Designing a nanobody against a Bacillaceae cell-wall binding lipoprotein

Target lipoprotein (possibly a single domain): MILLVGCSQNTAEDVFNHLEKAVELEQPFEEQQAVLVEAEEKEHQIYEEAIALGLDEFEQIIVLSDEALSSIDQREEAVSLEKESIESSYEEFKQVELLQEEFDDEELLSLFKGFSNEMESRYESYQQLFENYTHSIQLDRELFQLLKEEDLELIDLQTKIDEVNDSYQKVNELKEQFNDFTTQYNQSKQAFYEAANLDVTYVDSND

Starting nanobody: EVQLVESGGGVVQPGGSLRLSCVASRIKFLPLAMAWYRQTPGNQRDWLATIRLRNKKEYADSVKGRFTVSRDNAKNTVYLQMNSLRPEDTALYYCRDELRGYWGQGTLVTVSS

The site is largely helical. Binder F29, in CDR1, sits among the target's H44, Y47, L143 and V164, while the loop's backbone hydrogen-bonds to target H44, Q158 and N165. CDR2 lies by target I51 and the adjoining loop, and CDR3 reaches target L154, Q158 and D162.

All structures and binding outcomes here are computed predictions, not measurements. Each round mutates the working design, the best binder so far. Numbering runs sequentially along each chain, without an antibody scheme.

1. Does the F29L/D97E variant show enhanced affinity over the starting design? Yes, predicted affinity is enhanced, and this becomes the working design. L29 gives up target H44 and L143 but keeps Y47 and V164 and adds I161. The longer E97 just reaches target Q158, while binder K28 loses its salt bridge to target D140. Neither mutation can be credited separately.

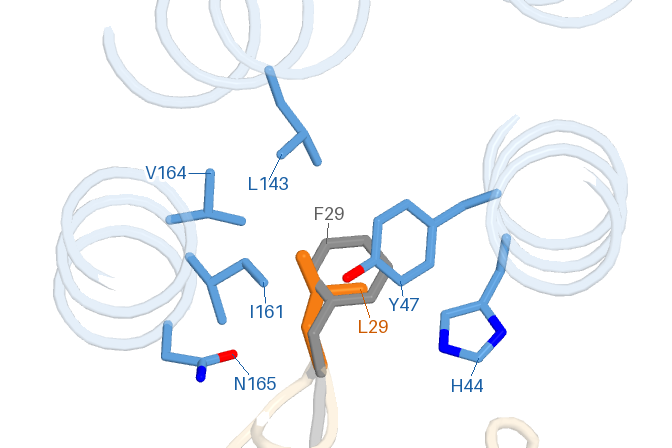
F29L, with the old side chain in gray, the new one in orange, and target residues including Y47, I161 and V164 in blue. Each close-up shows one of several predicted models, with close polar atoms joined by dashes; only those that persist from model to model count as bonds in the text.

2. Which direction does affinity move with K28F/L29Q/L53M? Sharply downward in the prediction, with no reliable placement of the binder. Polar glutamine probably suits the surface of target Y47, I161 and V164 less well than leucine does, though the other mutations may contribute.

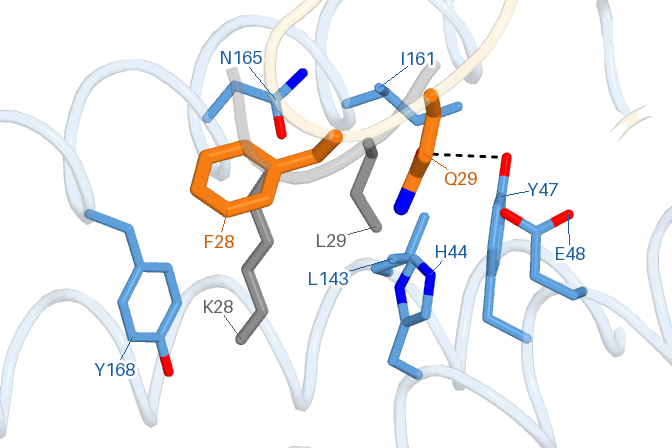
L29Q and K28F near target H44, Y47, I161 and Y168.

3. Is the nanobody a worse binder after K28Y? Yes, it is predicted to bind worse. Tyrosine preserves the backbone hydrogen bonds to target H44 and N165 and extends the packing from Y168 to H44, V164 and N165. These broader contacts do not explain the loss.

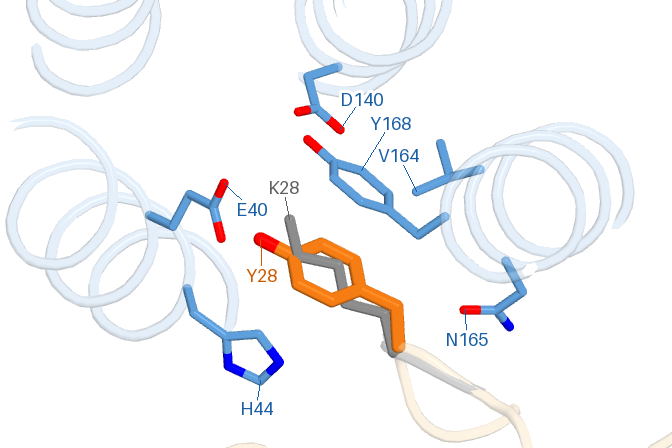
K28Y beside target H44, V164, N165 and Y168.

4. Should L32V/L53F/R54K be avoided? Yes, predicted binding drops steeply, and the binding position becomes uncertain. In the working design, binder L32 and L53 share target L154 and L157, while binder R54 hydrogen-bonds to the target backbone at I51 and L53. Reshaping all three may spoil that fit.

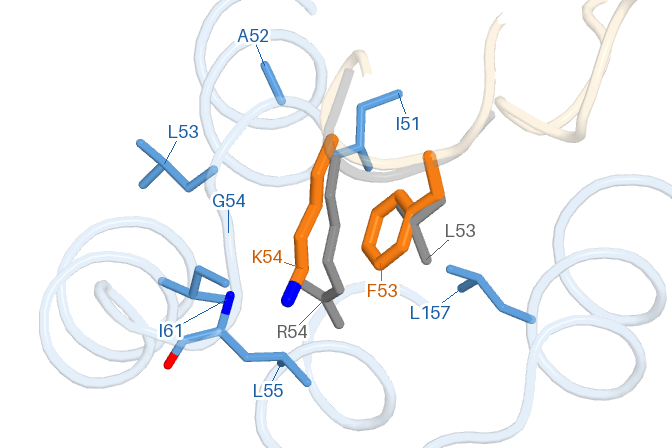
R54K and L53F, overlaid on the earlier pose, near target I51, L53 and L157.

5. If L32W/L99I were the only difference from the working design, would binding remain the same? No, it is expected to decrease greatly, and no dependable complex emerges. Both original leucines rest against target L154 and Q158, where bulky tryptophan or beta-branched isoleucine may fit poorly.

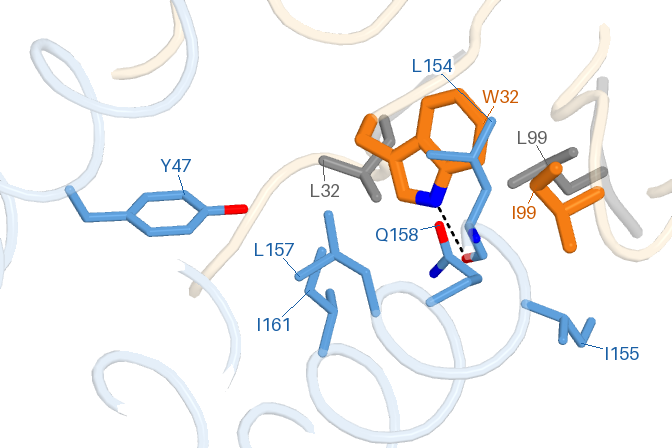
L32W and L99I by target L154, L157, Q158 and I161.

6. Does L29Y/P31A favor or disfavor binding? It does neither in the prediction, so the working design stays. Y29 trades target I161 for H44 and L143, and binder K28 regains its salt bridge to target D140. Position 31 only grazes target Q158 as either residue. An aromatic ring evidently remains an option at 29.

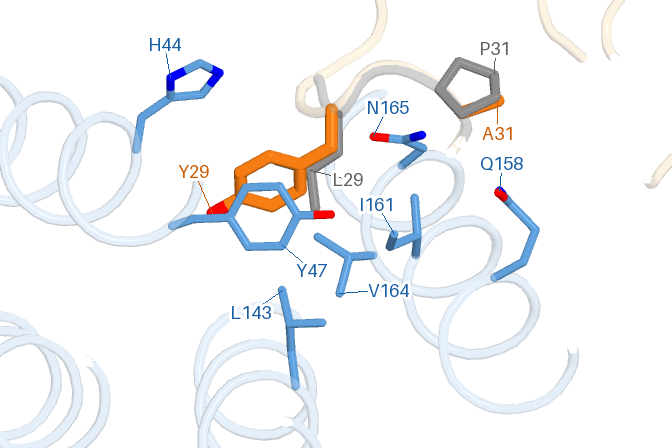
L29Y and P31A with target H44, Y47, L143 and Q158.

7. Does the K28H variant show enhanced affinity over the working design? No, computed affinity is diminished. Histidine retains the backbone bonds and the contact with target Y168, and also leans on N165. Binder N73 gains a hydrogen bond to target E48. Losing lysine's charge near acidic target residues might matter, but the contacts show no clear cause.

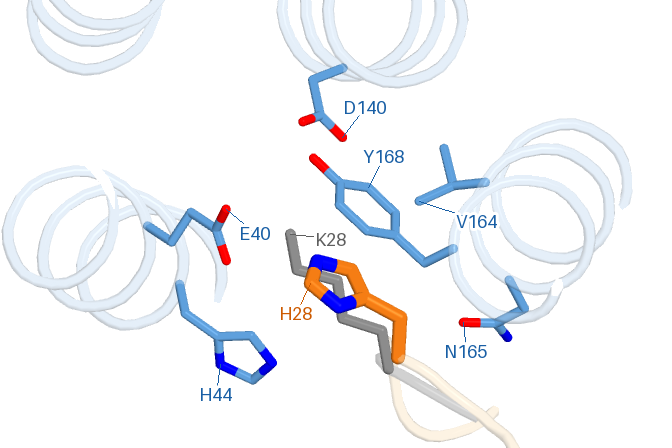
K28H near target E40, D140, N165 and Y168.

8. Which way does affinity move with K28N/L29F/P31Q? Far downward, as modelled, leaving no trustworthy bound arrangement. Phenylalanine fits at 29 in the starting design, so suspicion falls on asparagine at 28, the loss of proline's backbone restraint at 31, or the combination.

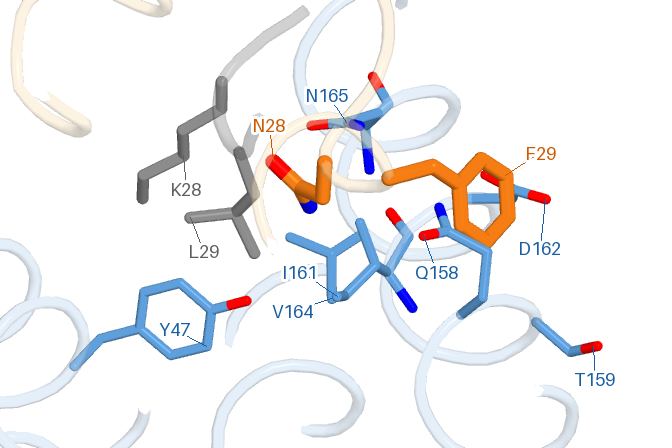
L29F and K28N, overlaid on the earlier pose, near target Y47, I161 and N165.

9. Is the nanobody a worse binder after K28R/R54E? Yes, its predicted binding is worse. R28 gains a salt bridge to target E40, but E54 merely rests on target A52, losing arginine's hydrogen bonds and its packing along target L53, G54 and L55. Binder L53 also leaves target L157. The CDR2 losses may outweigh the gain.

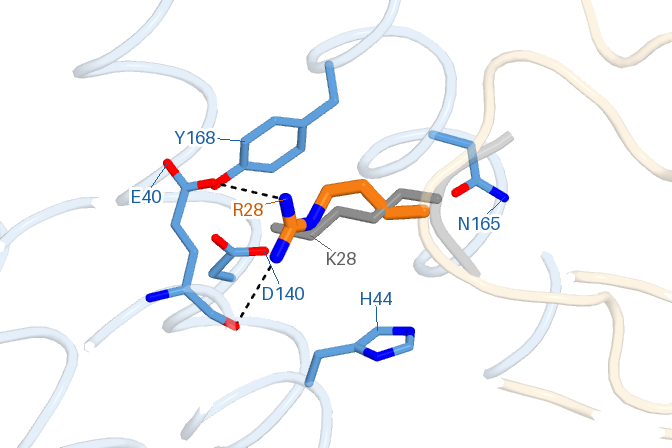
K28R with target E40, H44, N165 and Y168.

10. Should R26L/K28T/L53A be avoided? Yes, computed binding drops a long way. Position 26 still only brushes target Q169. T28 keeps its backbone bonds but loses target Y168, and A53 loses target L154 and L157 and scarcely reaches I51. The shorter side chains probably leave too much surface uncovered.

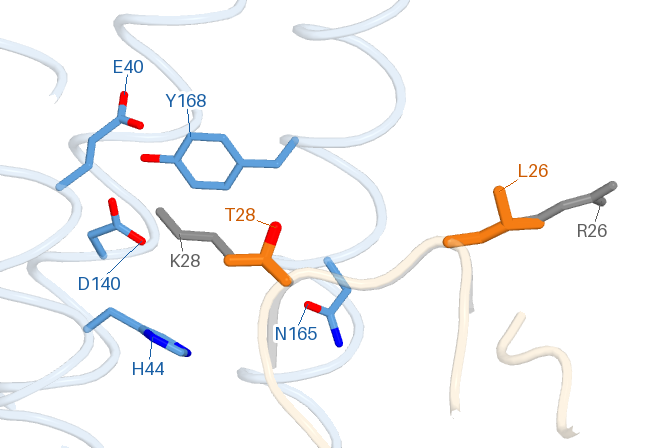
K28T and R26L with target H44, N165 and Y168.

11. If R100S were the only difference from the working design, would binding remain the same? No, it is predicted to increase, and R100S is carried forward. A serine hydrogen bond to target D162 replaces arginine's salt bridge there and its bond to T159. Binder E1, R26 and K28 gain contacts with target D166, Q169 and E40, respectively, while CDR2 loses its hold on target L154 and L157 and its backbone bond to I51. The smaller residue may let the nanobody settle differently.

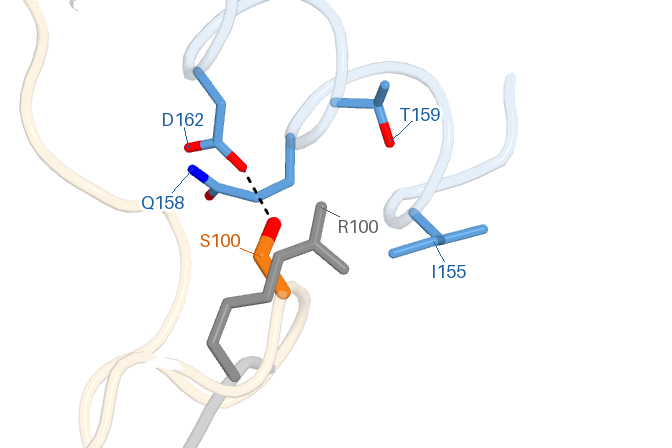
R100S beside target Q158, T159 and D162.

12. Does L53Y favor or disfavor binding? It strongly disfavors predicted binding. The nanobody adopts another pose, in which its residue 53 leaves target I51 for H44, Y47, L143 and V164 and hydrogen-bonds to D140. The new tyrosine appears to compete for the pocket that CDR1 normally fills.

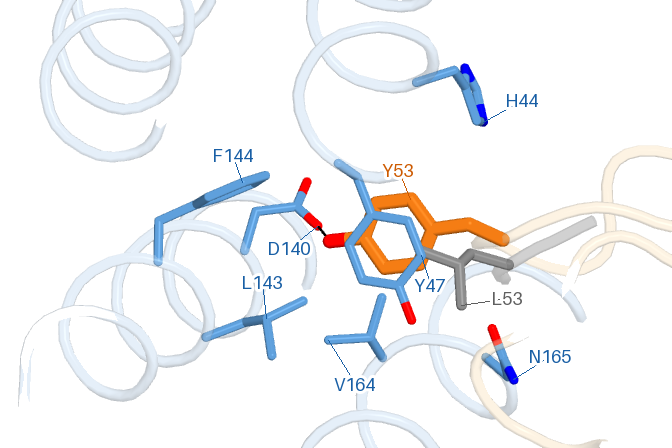
L53Y, with the old binder overlaid on the new pose, among target H44, Y47, D140 and L143.

13. Does the K28Y/L53Y variant show enhanced affinity over the working design? No, predicted affinity is greatly diminished. Y53 exchanges target I51 for L154 and L157. Y28 adds packing against target H44 and V164 but forfeits the E40 salt bridge, and binder E1 and R26 lose their contacts. Since L53Y is harmful alone, it is a plausible contributor.

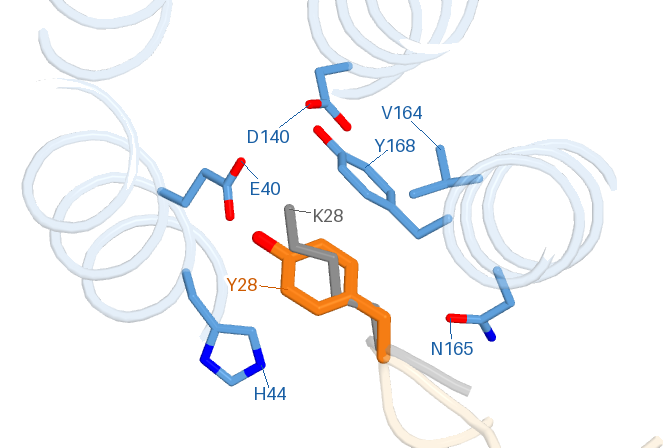
K28Y near target E40, H44, V164 and Y168.

14. Which direction does affinity move with L29F/L32V/L53F? Downward, by prediction. F29 adds target H44 and L143, F53 adds target L152, L154 and L157, and V32 swaps target I161 for L154. Meanwhile binder E1, R26 and K28 let go of target D166, Q169 and E40. The extra hydrophobic contact may come at the expense of that polar edge.

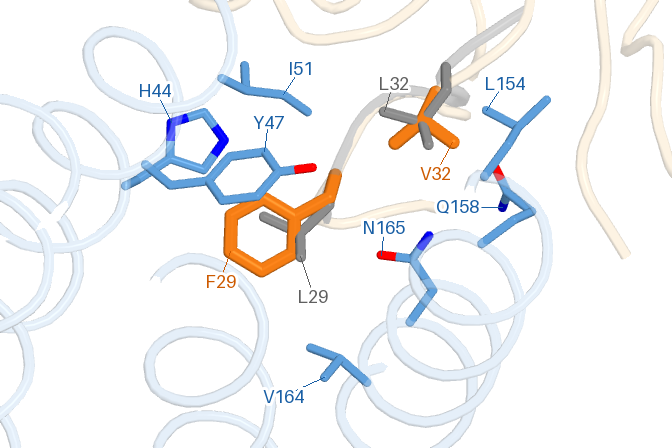
L29F and L32V with target H44, Y47, L154 and Q158.

15. Is the nanobody a worse binder after I27T/S100T? Yes, it is modelled to bind far worse, and in a different pose. Neither threonine holds a steady contact, so I27's packing against target N165 and S100's hydrogen bond to target D162 both disappear. Either mutation could drive the rearrangement.

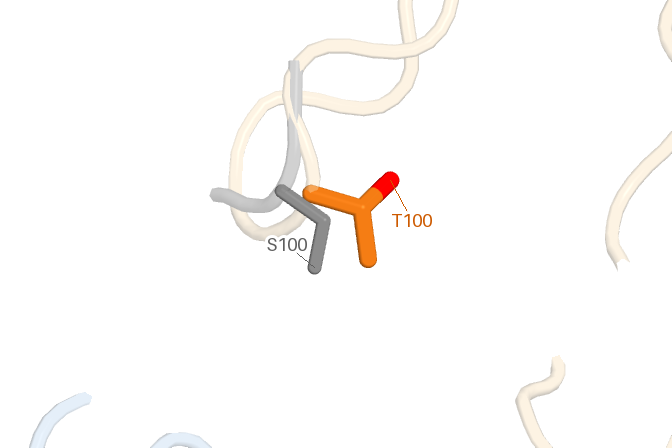
S100T, with the old binder overlaid on the new pose and no target residue near enough to draw.

16. Should K28Y/L29Y/L30G be avoided? No, it boosts predicted binding and becomes the working design. Y28 gives up the salt bridge to target E40 but covers H44, V164, N165 and Y168. Y29 trades target I161 for H44 and L143, keeping Y47 and V164. G30, like leucine before it, only skims target Y47 and I161. Because K28Y loses in round 3 and L29Y/P31A is neutral in round 6, the gain seems to depend on context. Glycine's flexibility may help seat both rings, or S100 may matter, but neither idea is tested separately.

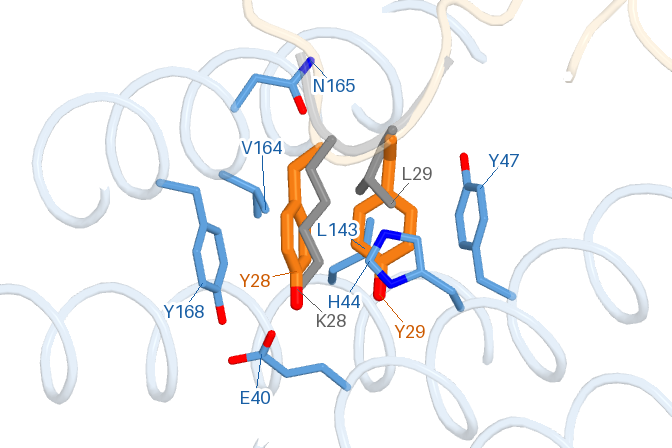
L29Y and K28Y among target H44, Y47, L143, V164 and Y168.

17. If Y29G were the only difference from the working design, would binding remain the same? No, predicted binding would decrease drastically, with no convincing placement left. Glycine removes the ring lying among target H44, Y47, L143 and V164. This single mutation suggests that the side chain anchors the interface, although added loop flexibility may also hurt.

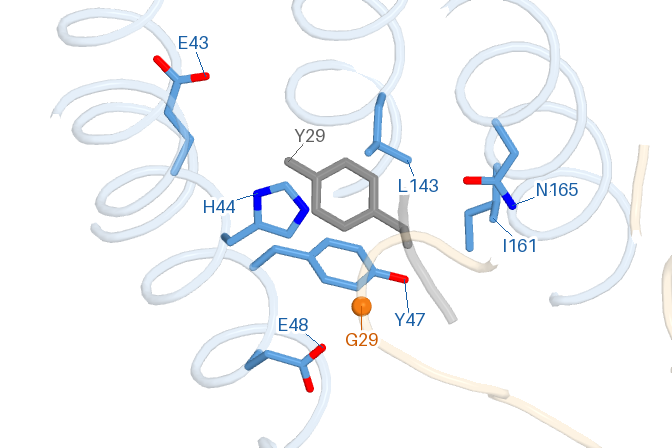
Y29G, overlaid on the earlier pose, near target H44, Y47 and L143.

18. Does Y28I/Y29S favor or disfavor binding? It heavily disfavors computed binding, and the complex cannot be modelled with confidence. Both rings around target H44 and V164 are gone. Serine is probably too small and polar to replace Y29, and isoleucine's share of the loss is unknown.

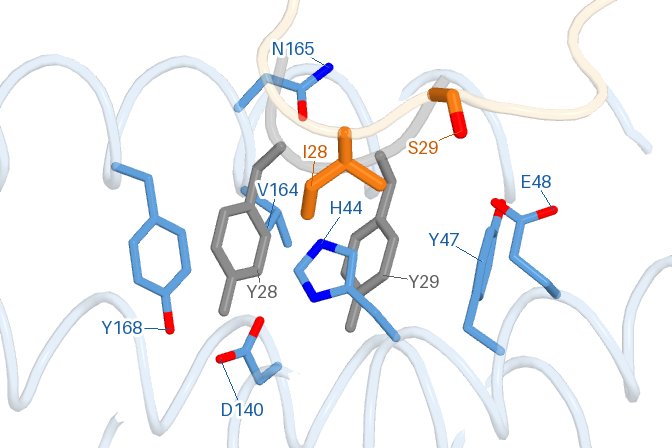
Y29S and Y28I, overlaid on the earlier pose, near target H44, Y47, V164 and Y168.

The best design comes from round 16 and carries K28Y/F29Y/L30G/D97E/R100S relative to the start. It is predicted to bind far better than the starting nanobody, with a confidently modelled interface.

Final sequence: EVQLVESGGGVVQPGGSLRLSCVASRIYYGPLAMAWYRQTPGNQRDWLATIRLRNKKEYADSVKGRFTVSRDNAKNTVYLQMNSLRPEDTALYYCREELSGYWGQGTLVTVSS

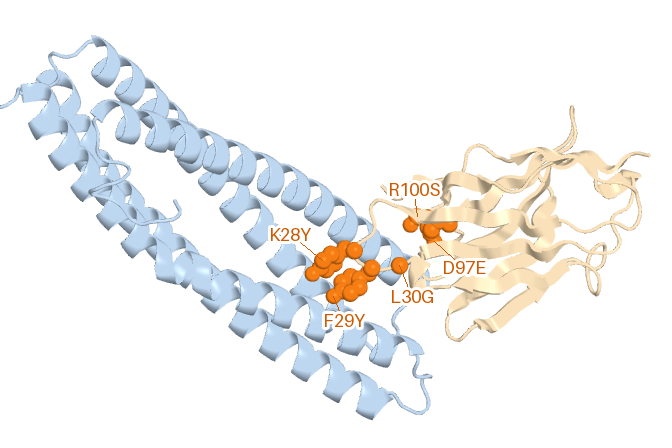
The final complex, with the target in pale blue, the binder in pale orange and the side chains that differ from the start as orange spheres.

The predictions favor an interface carried by CDR1, with backbone hydrogen bonds to target H44, Q158 and N165. Binder position 29 needs a substantial hydrophobic or aromatic side chain against target Y47 and V164. Leucine, phenylalanine and tyrosine all serve, whereas variants with glycine, serine or glutamine fare badly. Tyrosine at 28, against target Y168, is favored only in company with Y29 and G30. Otherwise, designs that keep lysine do better.

Elsewhere in the binder, the predictions favor serine over arginine at 100, facing target D162. They also support keeping leucines at 32, 53 and 99 along the target's I51, L154, L157 and I161 surface, as well as I27 and R54, although of these only position 53 is varied alone. Avoid emptying the pocket at 29, placing aromatic rings at 32 or 53, or assuming that an added contact or salt bridge will improve predicted binding.